# A nanobody on a helix-turn-helix protein: which side chains suit the surface?

The surface this binder covers lies where helices and loops of the target meet. It mixes nonpolar side chains with two neighbouring acids and a few basic residues, so both greasy and polar partners have something to work with. The target is a helix-turn-helix protein from Paraburkholderia megapolitana, and the binder is a nanobody that reaches it mainly through CDR2 and CDR3.

Target sequence: MSYQELISKALKGRSVNSVAKILGIPQPSLDRYVKGTQIPNYDVAFRMAEEAGVPPGEAFKMLADEAKRRKEEGQKPSFSRCSK

Starting binder sequence: DVQLVESGGGLVQAGGSLRVSCAASGRTISDFNTGWFRQAPGKEREFVAAIGWLTLRTYYADSVKGRFTISRDSAKNTVYLQMNSLKPEDTAVYYCAARERGPSSALTRPGYYTYWGQGTQVTVSS

Computed backbone of the complex, before any changes:
Amino acid sequence: MSYQELISKALKGRSVNSVAKILGIPQPSLDRYVKGTQIPNYDVAFRMAEEAGVPPGEAFKMLADEAKRRKEEGQKPSFSRCSK
Amino acid sequence: DVQLVESGGGLVQAGGSLRVSCAASGRTISDFNTGWFRQAPGKEREFVAAIGWLTLRTYYADSVKGRFTISRDSAKNTVYLQMNSLKPEDTAVYYCAARERGPSSALTRPGYYTYWGQGTQVTVSS
């Protein structure tokens, strides 16, 4: 399961505006997650996993894989960056 | 399949408190969105409260916000509804409902839920 598949399952064809209300986050934040310009933090990711019906272990793996993919492609989301 | 059994209903004075319980068996309640609905005579079943299967986010009808608290004890495989500051208009049969993992936007709709308990009567006297 990919990051984009998680996003798609959480949205289920609904508007970004309506899903942002459901998740309790600002619409611009969800828009960035959908466009892929930003990876959600763990709290938002758990809300997305709940909405999508995805087990939390699978959600963690998808986030880790996506962060790794972005680091390898020169994008900046990395959990190891925060260790400083 | 999961079976749901409500308990803890009864007669209580206005302003009093009561806790109803929903014991699950057959499956772990942690895999389910769960909710409480109520139905007064001659009225449609209405949403009271729900709790998300993963994040444990809670949802309440406006009529009960601040007075009712939904919670889950996974070790006892049970969902609770603590009802404080009870009013005569809270008089109803209270039903526990469950649906395997899914969107939280549907939690307020009775048709979303697959499994239902038999109900427990709560009566609030003046």

In the starting model, the binder's W53, L54 and T55 (CDR2) gather around the target's E50, with L54 also packing on A49 and P56, and T55 on F46 and R47. The binder's R57 uses its side chain to hydrogen-bond to the backbone of the target's I22 and L23. In CDR3, S104 hydrogen-bonds to the target's E51 and S105 to its R14. Structures and binding changes alike are computed, the latter from how a structure prediction model rates each variant's interface; nothing here is measured.

Each design below changes the template, meaning the best design so far.

## 1. L54->F, L56->I, Y59->K, S104->K

Give a verdict on these four mutations together: tighter, looser, or the same binding? The binder's L54 packs on the target's A49, E50 and P56, while L56 and Y59 only graze E50. S104 holds the target's E51 through both its backbone and its side chain.

Looser, the model predicts, by a plain margin. It finds no reliable placement for the variant, so there are no new contacts to read. Phenylalanine is bulkier than leucine and may fit poorly at 54, but four changes came together and none can be singled out. The template stays as it was.

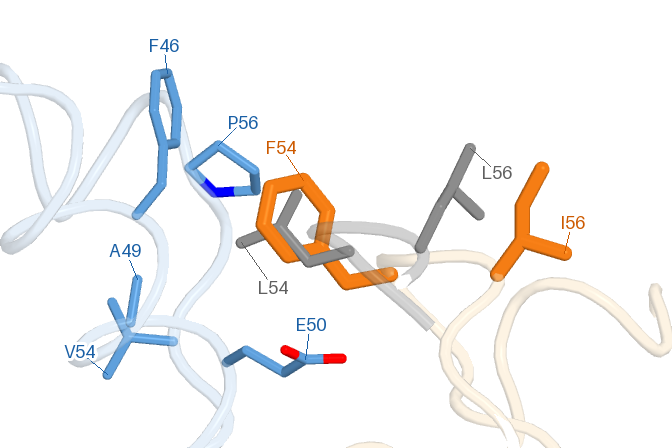
Close-up of L54->F and L56->I, with the old side chains gray, the new ones orange and the target's F46, A49, E50, V54 and P56 blue. Each close-up shows one of several predicted models, with close polar atoms joined by dashes; a bond that most other predictions lack is treated as absent in the text.

## 2. N33->G

Imagine a version of this binder that differs from the template only by N33->G, in CDR1. N33 has no steady contact with the target. How would the affinity compare?

Much higher affinity is predicted. G33 still touches nothing on the target, but CDR3 changes its contacts: the binder's R101 now packs on the target's P55, P103 trades K12 for E51, and S105 adds a backbone hydrogen bond to E51. Glycine is smaller and more flexible than asparagine, which perhaps lets the neighbouring loops settle differently. G33 joins the template.

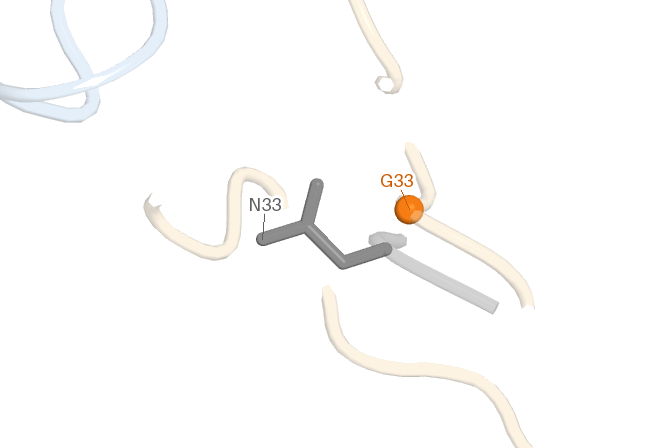
Close-up of N33->G, where no target residue is close enough to be drawn.

## 3. W53->E, R101->E, P103->K, S105->R

How do these four mutations affect the thermodynamic favourability of binding? The binder's W53 packs on the target's E50, G53, V54 and P56 and hydrogen-bonds to E50. R101 packs on P55 and P103 on E51. S105 hydrogen-bonds to R14 and E51 and packs on I22.

It is predicted to go down, and by a lot. The model has no dependable pose to show in place of those contacts. Glutamate at 53 would set an acid near the target's own E50, a likely source of repulsion, though the share of each mutation is unknown. The template is unchanged.

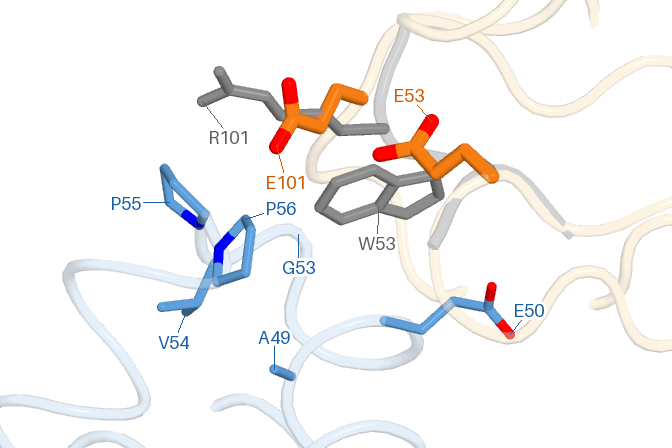
Close-up of W53->E and R101->E laid onto the earlier design's pose, with the target's A49, E50, G53, V54, P55 and P56.

## 4. L54->W

Would L54->W alone make binding tighter, looser, or leave it the same? In the template, L54 packs on the target's F46, A49, E50 and P56, and its backbone hydrogen-bonds to E50.

Much looser, according to the prediction. The variant's position on the target can't be modelled with confidence. Because this is a single mutation, the loss belongs to it: tryptophan is far larger than leucine, and probably too large for this spot. L54 stays.

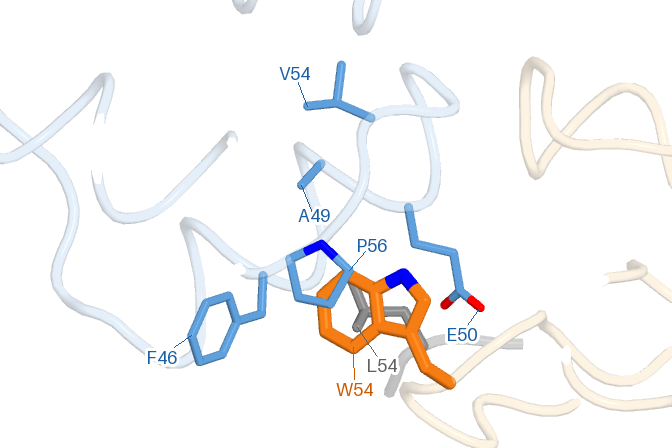
Close-up of L54->W, with the target's F46, A49, E50, V54 and P56.

## 5. S104->Y

Suppose the only difference from the template is S104->Y, in CDR3. The serine hydrogen-bonds to the target's E51 through both backbone and side chain. How would the affinity compare?

Far lower affinity is expected. Once more the mutation stands alone, so in this template tyrosine at 104 is enough to cause the drop. Without a trustworthy pose, the contacts can't say why. S104 is kept.

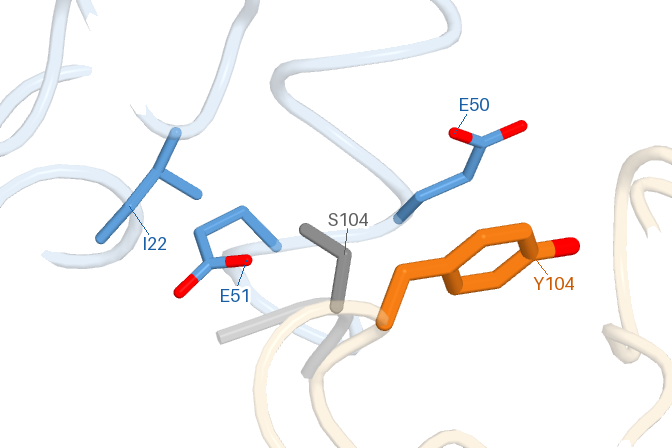
Close-up of S104->Y, with the target's I22, E50 and E51.

## 6. L54->S, R57->V, S104->R, S105->D

What happens to the favourability of binding when these four change at once? L54 packs on the target's F46, A49, E50 and P56. The binder's R57 packs on the target's R47 despite their like charges. S104 and S105 both hydrogen-bond to E51, and S105 also reaches R14 and I22.

It falls sharply in the prediction, and the variant has no well-defined placement. Serine is smaller and more polar than leucine, so it probably gives up nonpolar contact at 54. The other three mutations may matter as much. None is carried forward.

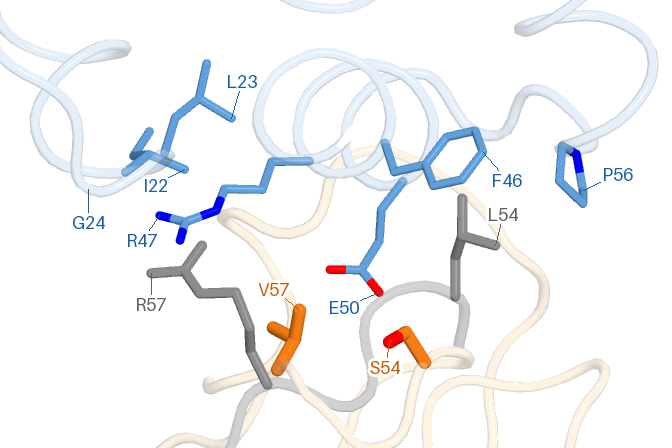
Close-up of L54->S and R57->V laid onto the earlier design's pose, with the target's I22, L23, G24, F46, R47, E50 and P56.

## 7. T28->S, L54->I

Is this pair tighter, looser, or the same? T28, in CDR1, has no steady contact with the target. L54 makes its usual contacts with the target's F46, A49, E50 and P56.

Tighter, by a plain predicted margin. I54 keeps every contact L54 had, including the backbone hydrogen bond to E50, and S28 still touches nothing on the target. The contacts therefore don't explain the gain, nor do they show which mutation brings it. Both S28 and I54 enter the template.

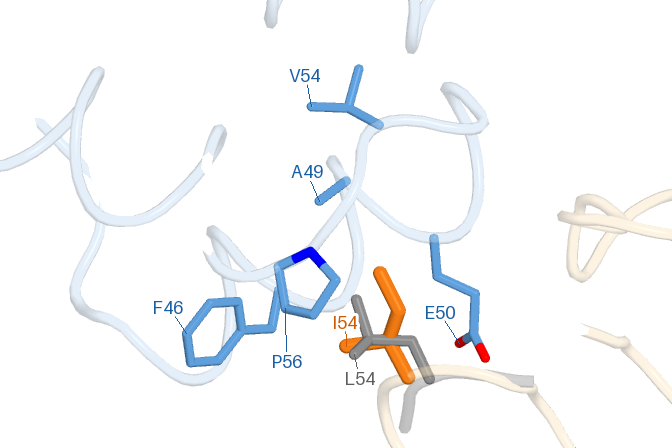
Close-up of L54->I, with the target's F46, A49, E50, V54 and P56.

## 8. R99->Y, S104->Y

Now take the new template and change only R99->Y and S104->Y. R99 makes no steady contact with the target, while S104 holds E51 by backbone and side chain. What becomes of the affinity?

It is predicted to be far lower. No credible pose emerges, so the contacts are silent on the cause. A tyrosine at 99 does not, at least, make a tyrosine at 104 acceptable here. The template keeps R99 and S104.

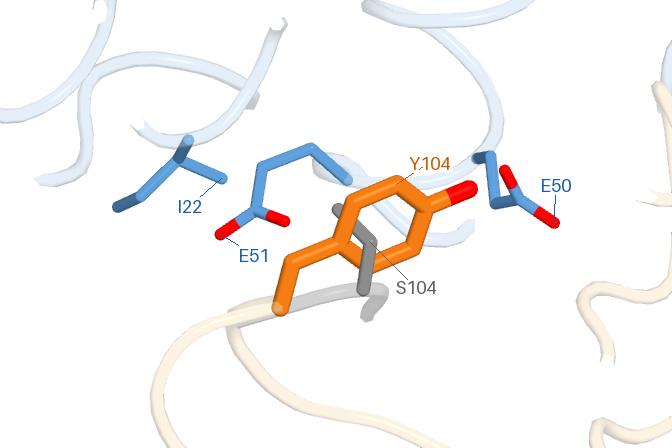
Close-up of S104->Y laid onto the earlier design's pose, with the target's I22, E50 and E51.

## 9. G52->R, I54->P, L56->I, G102->E

Does binding become more or less favourable with these four? The binder's G52, L56 and G102 sit at the edge of contact with the target's E50. I54 packs on F46, A49, E50 and P56.

Much less favourable, the model predicts, and it can't place the variant reliably. Glutamate at 102 would bring a second negative charge near the target's E50, which may contribute, but the four effects can't be separated. The template is unchanged.

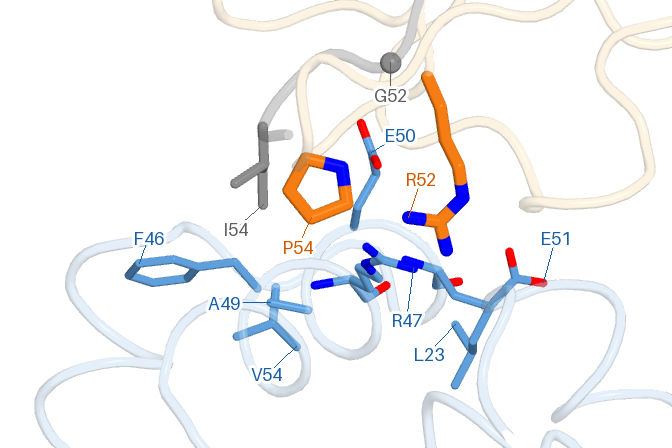
Close-up of I54->P and G52->R laid onto the earlier design's pose, with the target's L23, F46, R47, A49, E50, E51 and V54.

## 10. S104->Y, R109->I

Tighter, looser, or the same for S104->Y combined with R109->I? S104 hydrogen-bonds to the target's E51, and R109, further along CDR3, has no steady contact.

Much looser, by prediction. There is again no firm pose, so neither the cause nor the part played by R109->I can be read from contacts. S104 and R109 remain.

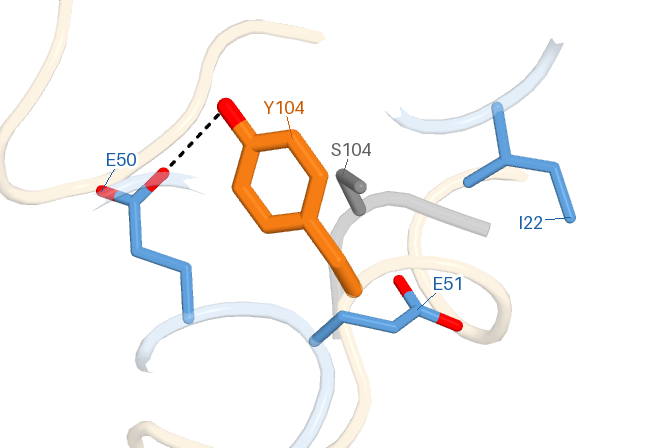
Close-up of S104->Y, with the target's I22, E50 and E51.

## 11. F32->Y, R99->Y, S104->Y, P110->E

Consider a version that differs from the template by these four mutations. F32 (CDR1), R99 and P110 (both CDR3) make no steady contact with the target. S104 grips E51 by backbone and side chain. How would the affinity compare?

Higher affinity is predicted, by a plain margin. Y104 keeps the backbone hydrogen bond to E51 but loses the side-chain one. Elsewhere, the binder's R57 gains a side-chain hydrogen bond to the backbone of the target's I22, while W53 loses its own to the backbone of E50. Since R99->Y with S104->Y fares badly in design 8, F32->Y, P110->E or both probably make the difference; the contacts don't show how. All four mutations join the template.

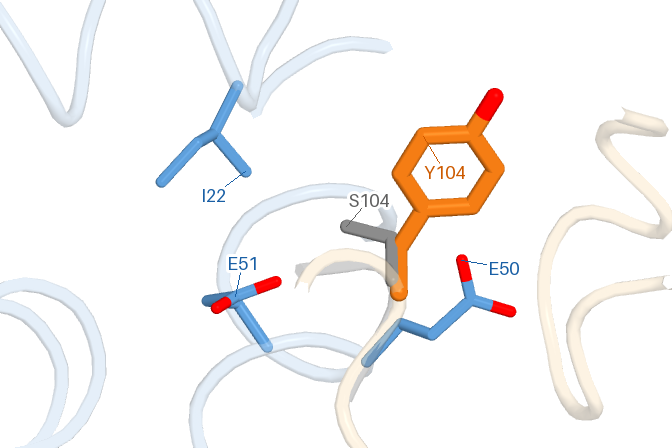
Close-up of S104->Y, with the target's I22, E50 and E51.

## 12. G52->K, Y104->W

How is the favourability of binding affected by this pair? G52 lightly brushes the target's E50, and Y104 has its backbone hydrogen bond to E51.

It drops steeply in the prediction, with no clear pose for the variant. Lysine's positive charge could in principle suit the acidic E50, but that attraction is evidently not enough to carry the pair. G52 and Y104 stay.

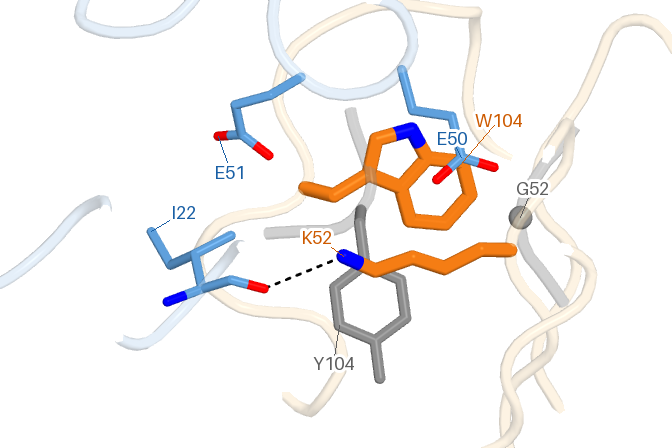
Close-up of Y104->W and G52->K, with the target's I22, E50 and E51.

## 13. G102->R, P103->Y

What is the verdict on these neighbouring CDR3 mutations: tighter, looser, or the same? G102 just reaches the target's E50, and P103 packs on E51.

Much looser, the model suggests, and the modelled placement is too uncertain to interpret. Both new side chains are larger than the old ones, so crowding is a plausible cause, though not one the contacts confirm. The template keeps both residues.

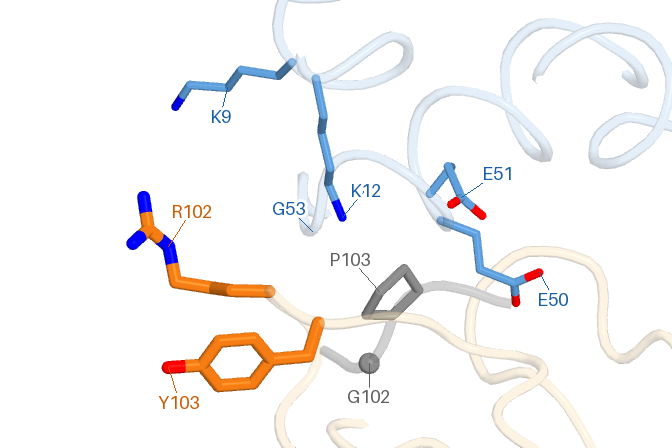
Close-up of G102->R and P103->Y laid onto the earlier design's pose, with the target's K9, K12, E50, E51 and G53.

## 14. G52->P, I54->E, T55->S, P103->S

Picture the template with only these four changes. The binder's I54 packs on the target's F46, A49, E50 and P56. T55 packs on F46, R47 and E50 and hydrogen-bonds to E50 by backbone and side chain. G52 barely meets E50, and P103 packs on E51. Is the affinity higher, lower, or similar?

Far lower, in the model's estimate, with no interpretable pose. Glutamate at 54 would replace a nonpolar side chain with an acid beside the target's E50, a probable penalty, but the blame can't be divided. Nothing is carried forward.

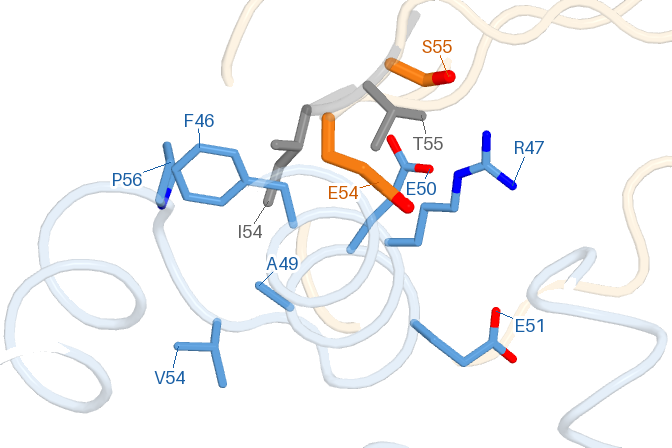
Close-up of I54->E and T55->S laid onto the earlier design's pose, with the target's F46, R47, A49, E50, E51, V54 and P56.

## 15. S105->I

How does S105->I, on its own, change the favourability of binding? S105 hydrogen-bonds to the target's R14 and E51 through its side chain, and to E51 through its backbone as well. It also packs on I22.

It goes down greatly, by prediction. This time the new contacts can be read: I105 still packs on I22, but every hydrogen bond is gone. Isoleucine's side chain is nonpolar and can't replace serine's polar contacts, which likely explains much of the loss. S105 stays.

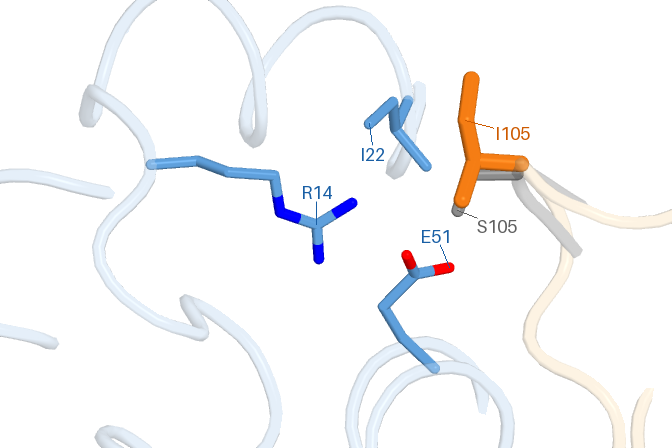
Close-up of S105->I, with the target's R14, I22 and E51.

## 16. R57->G, Y104->K

Do R57->G and Y104->K together give tighter, looser, or unchanged binding? The binder's R57 hydrogen-bonds to the backbone of the target's I22 and packs on R47, a residue of like charge. Y104 has its backbone hydrogen bond to E51.

Much looser is the prediction. K104 keeps that bond, packs on the target's I22 and hydrogen-bonds to its backbone, yet G57 touches nothing and W53 no longer packs on P56. Glycine has no side chain to do arginine's work, so the new lysine contacts probably fail to compensate. The template retains R57 and Y104.

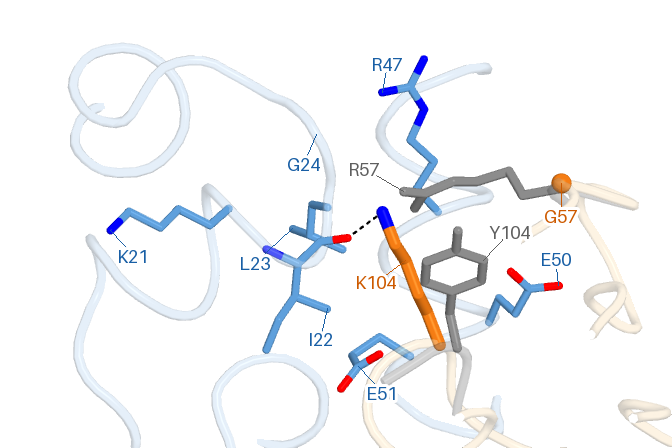
Close-up of Y104->K and R57->G, with the target's K21, I22, L23, G24, R47, E50 and E51.

## 17. I54->L

If the template differs only by I54->L, how does its affinity compare? I54 packs on the target's F46, A49, E50 and P56, with a backbone hydrogen bond to E50.

Lower affinity is predicted, by a plain margin. L54 makes the same contacts, and the binder's W53 even regains a side-chain hydrogen bond to the backbone of E50. The listed contacts don't account for the loss; a subtle difference in side-chain shape is possible. I54 is kept.

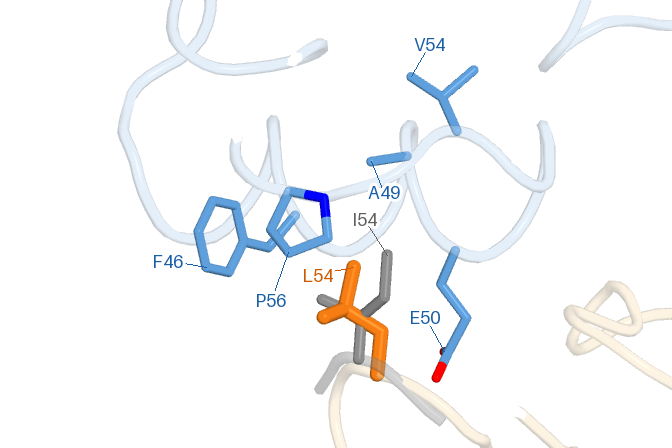
Close-up of I54->L, with the target's F46, A49, E50, V54 and P56.

## 18. I54->F, R101->S, R109->G, Y112->E

What do these four do to the favourability of binding? I54 packs on the target's F46, A49, E50 and P56, and R101 on G53 and P55. R109 and Y112 make no steady contact.

It is predicted to go down by a large amount, and the variant can't be placed with confidence. Phenylalanine is larger than isoleucine and may not fit at 54, but the other changes could also contribute. The template stands.

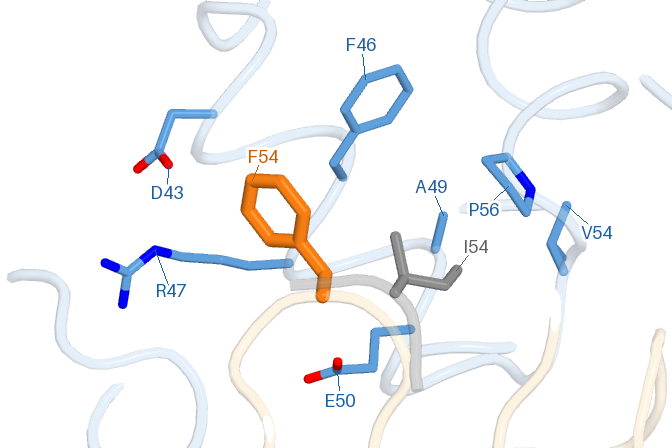
Close-up of I54->F, with the target's D43, F46, R47, A49, E50, V54 and P56.

## The best design, and what this target wants

The best design is the one reached in design 11. It carries T28->S, F32->Y, N33->G, L54->I, R99->Y, S104->Y and P110->E, and is predicted to bind far better than the start.

Final binder sequence: DVQLVESGGGLVQAGGSLRVSCAASGRSISDYGTGWFRQAPGKEREFVAAIGWITLRTYYADSVKGRFTISRDSAKNTVYLQMNSLKPEDTAVYYCAAYERGPYSALTREGYYTYWGQGTQVTVSS

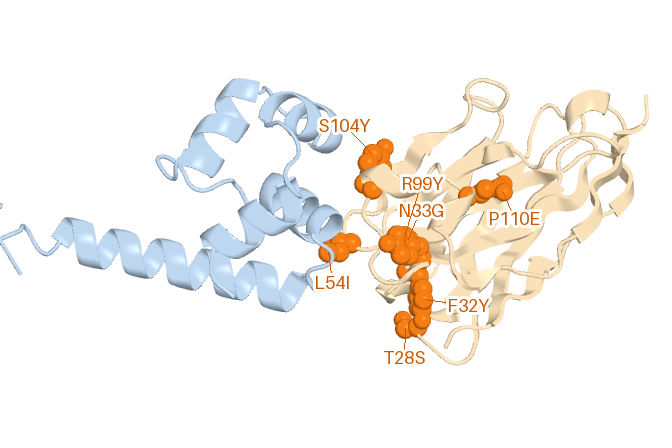
The whole final complex, with the target pale blue, the binder pale orange and the side chains that differ from the start shown as orange spheres.

The predictions favor a mid-sized nonpolar side chain at binder position 54, facing the target's F46, A49, E50 and P56. Isoleucine beats leucine when swapped alone, and tryptophan alone does badly. Phenylalanine, serine, proline and glutamate appear only in losing groups.

At 105 they favor a small polar residue. Serine reaches the target's R14 and E51, and isoleucine alone loses those bonds. Position 104 depends on its surroundings: tyrosine fails alone and in two pairs, yet belongs to the winning group of design 11. Its backbone bond to E51 survives wherever the pose is readable.

W53, T55, R57, R101 and P103 carry much of the remaining contact. Keeping them is the cautious choice, but their replacements were tried only in groups, so their individual worth is unproven. The same holds for the glycines at 52 and 102.

It also seems prudent to avoid adding acids near the target's E50 and E51, though that evidence comes only from groups. A basic residue is no sure remedy, since lysine and arginine at 104 also sit in losing groups. Finally, a residue need not touch the target to matter: N33->G alone brings a large predicted gain.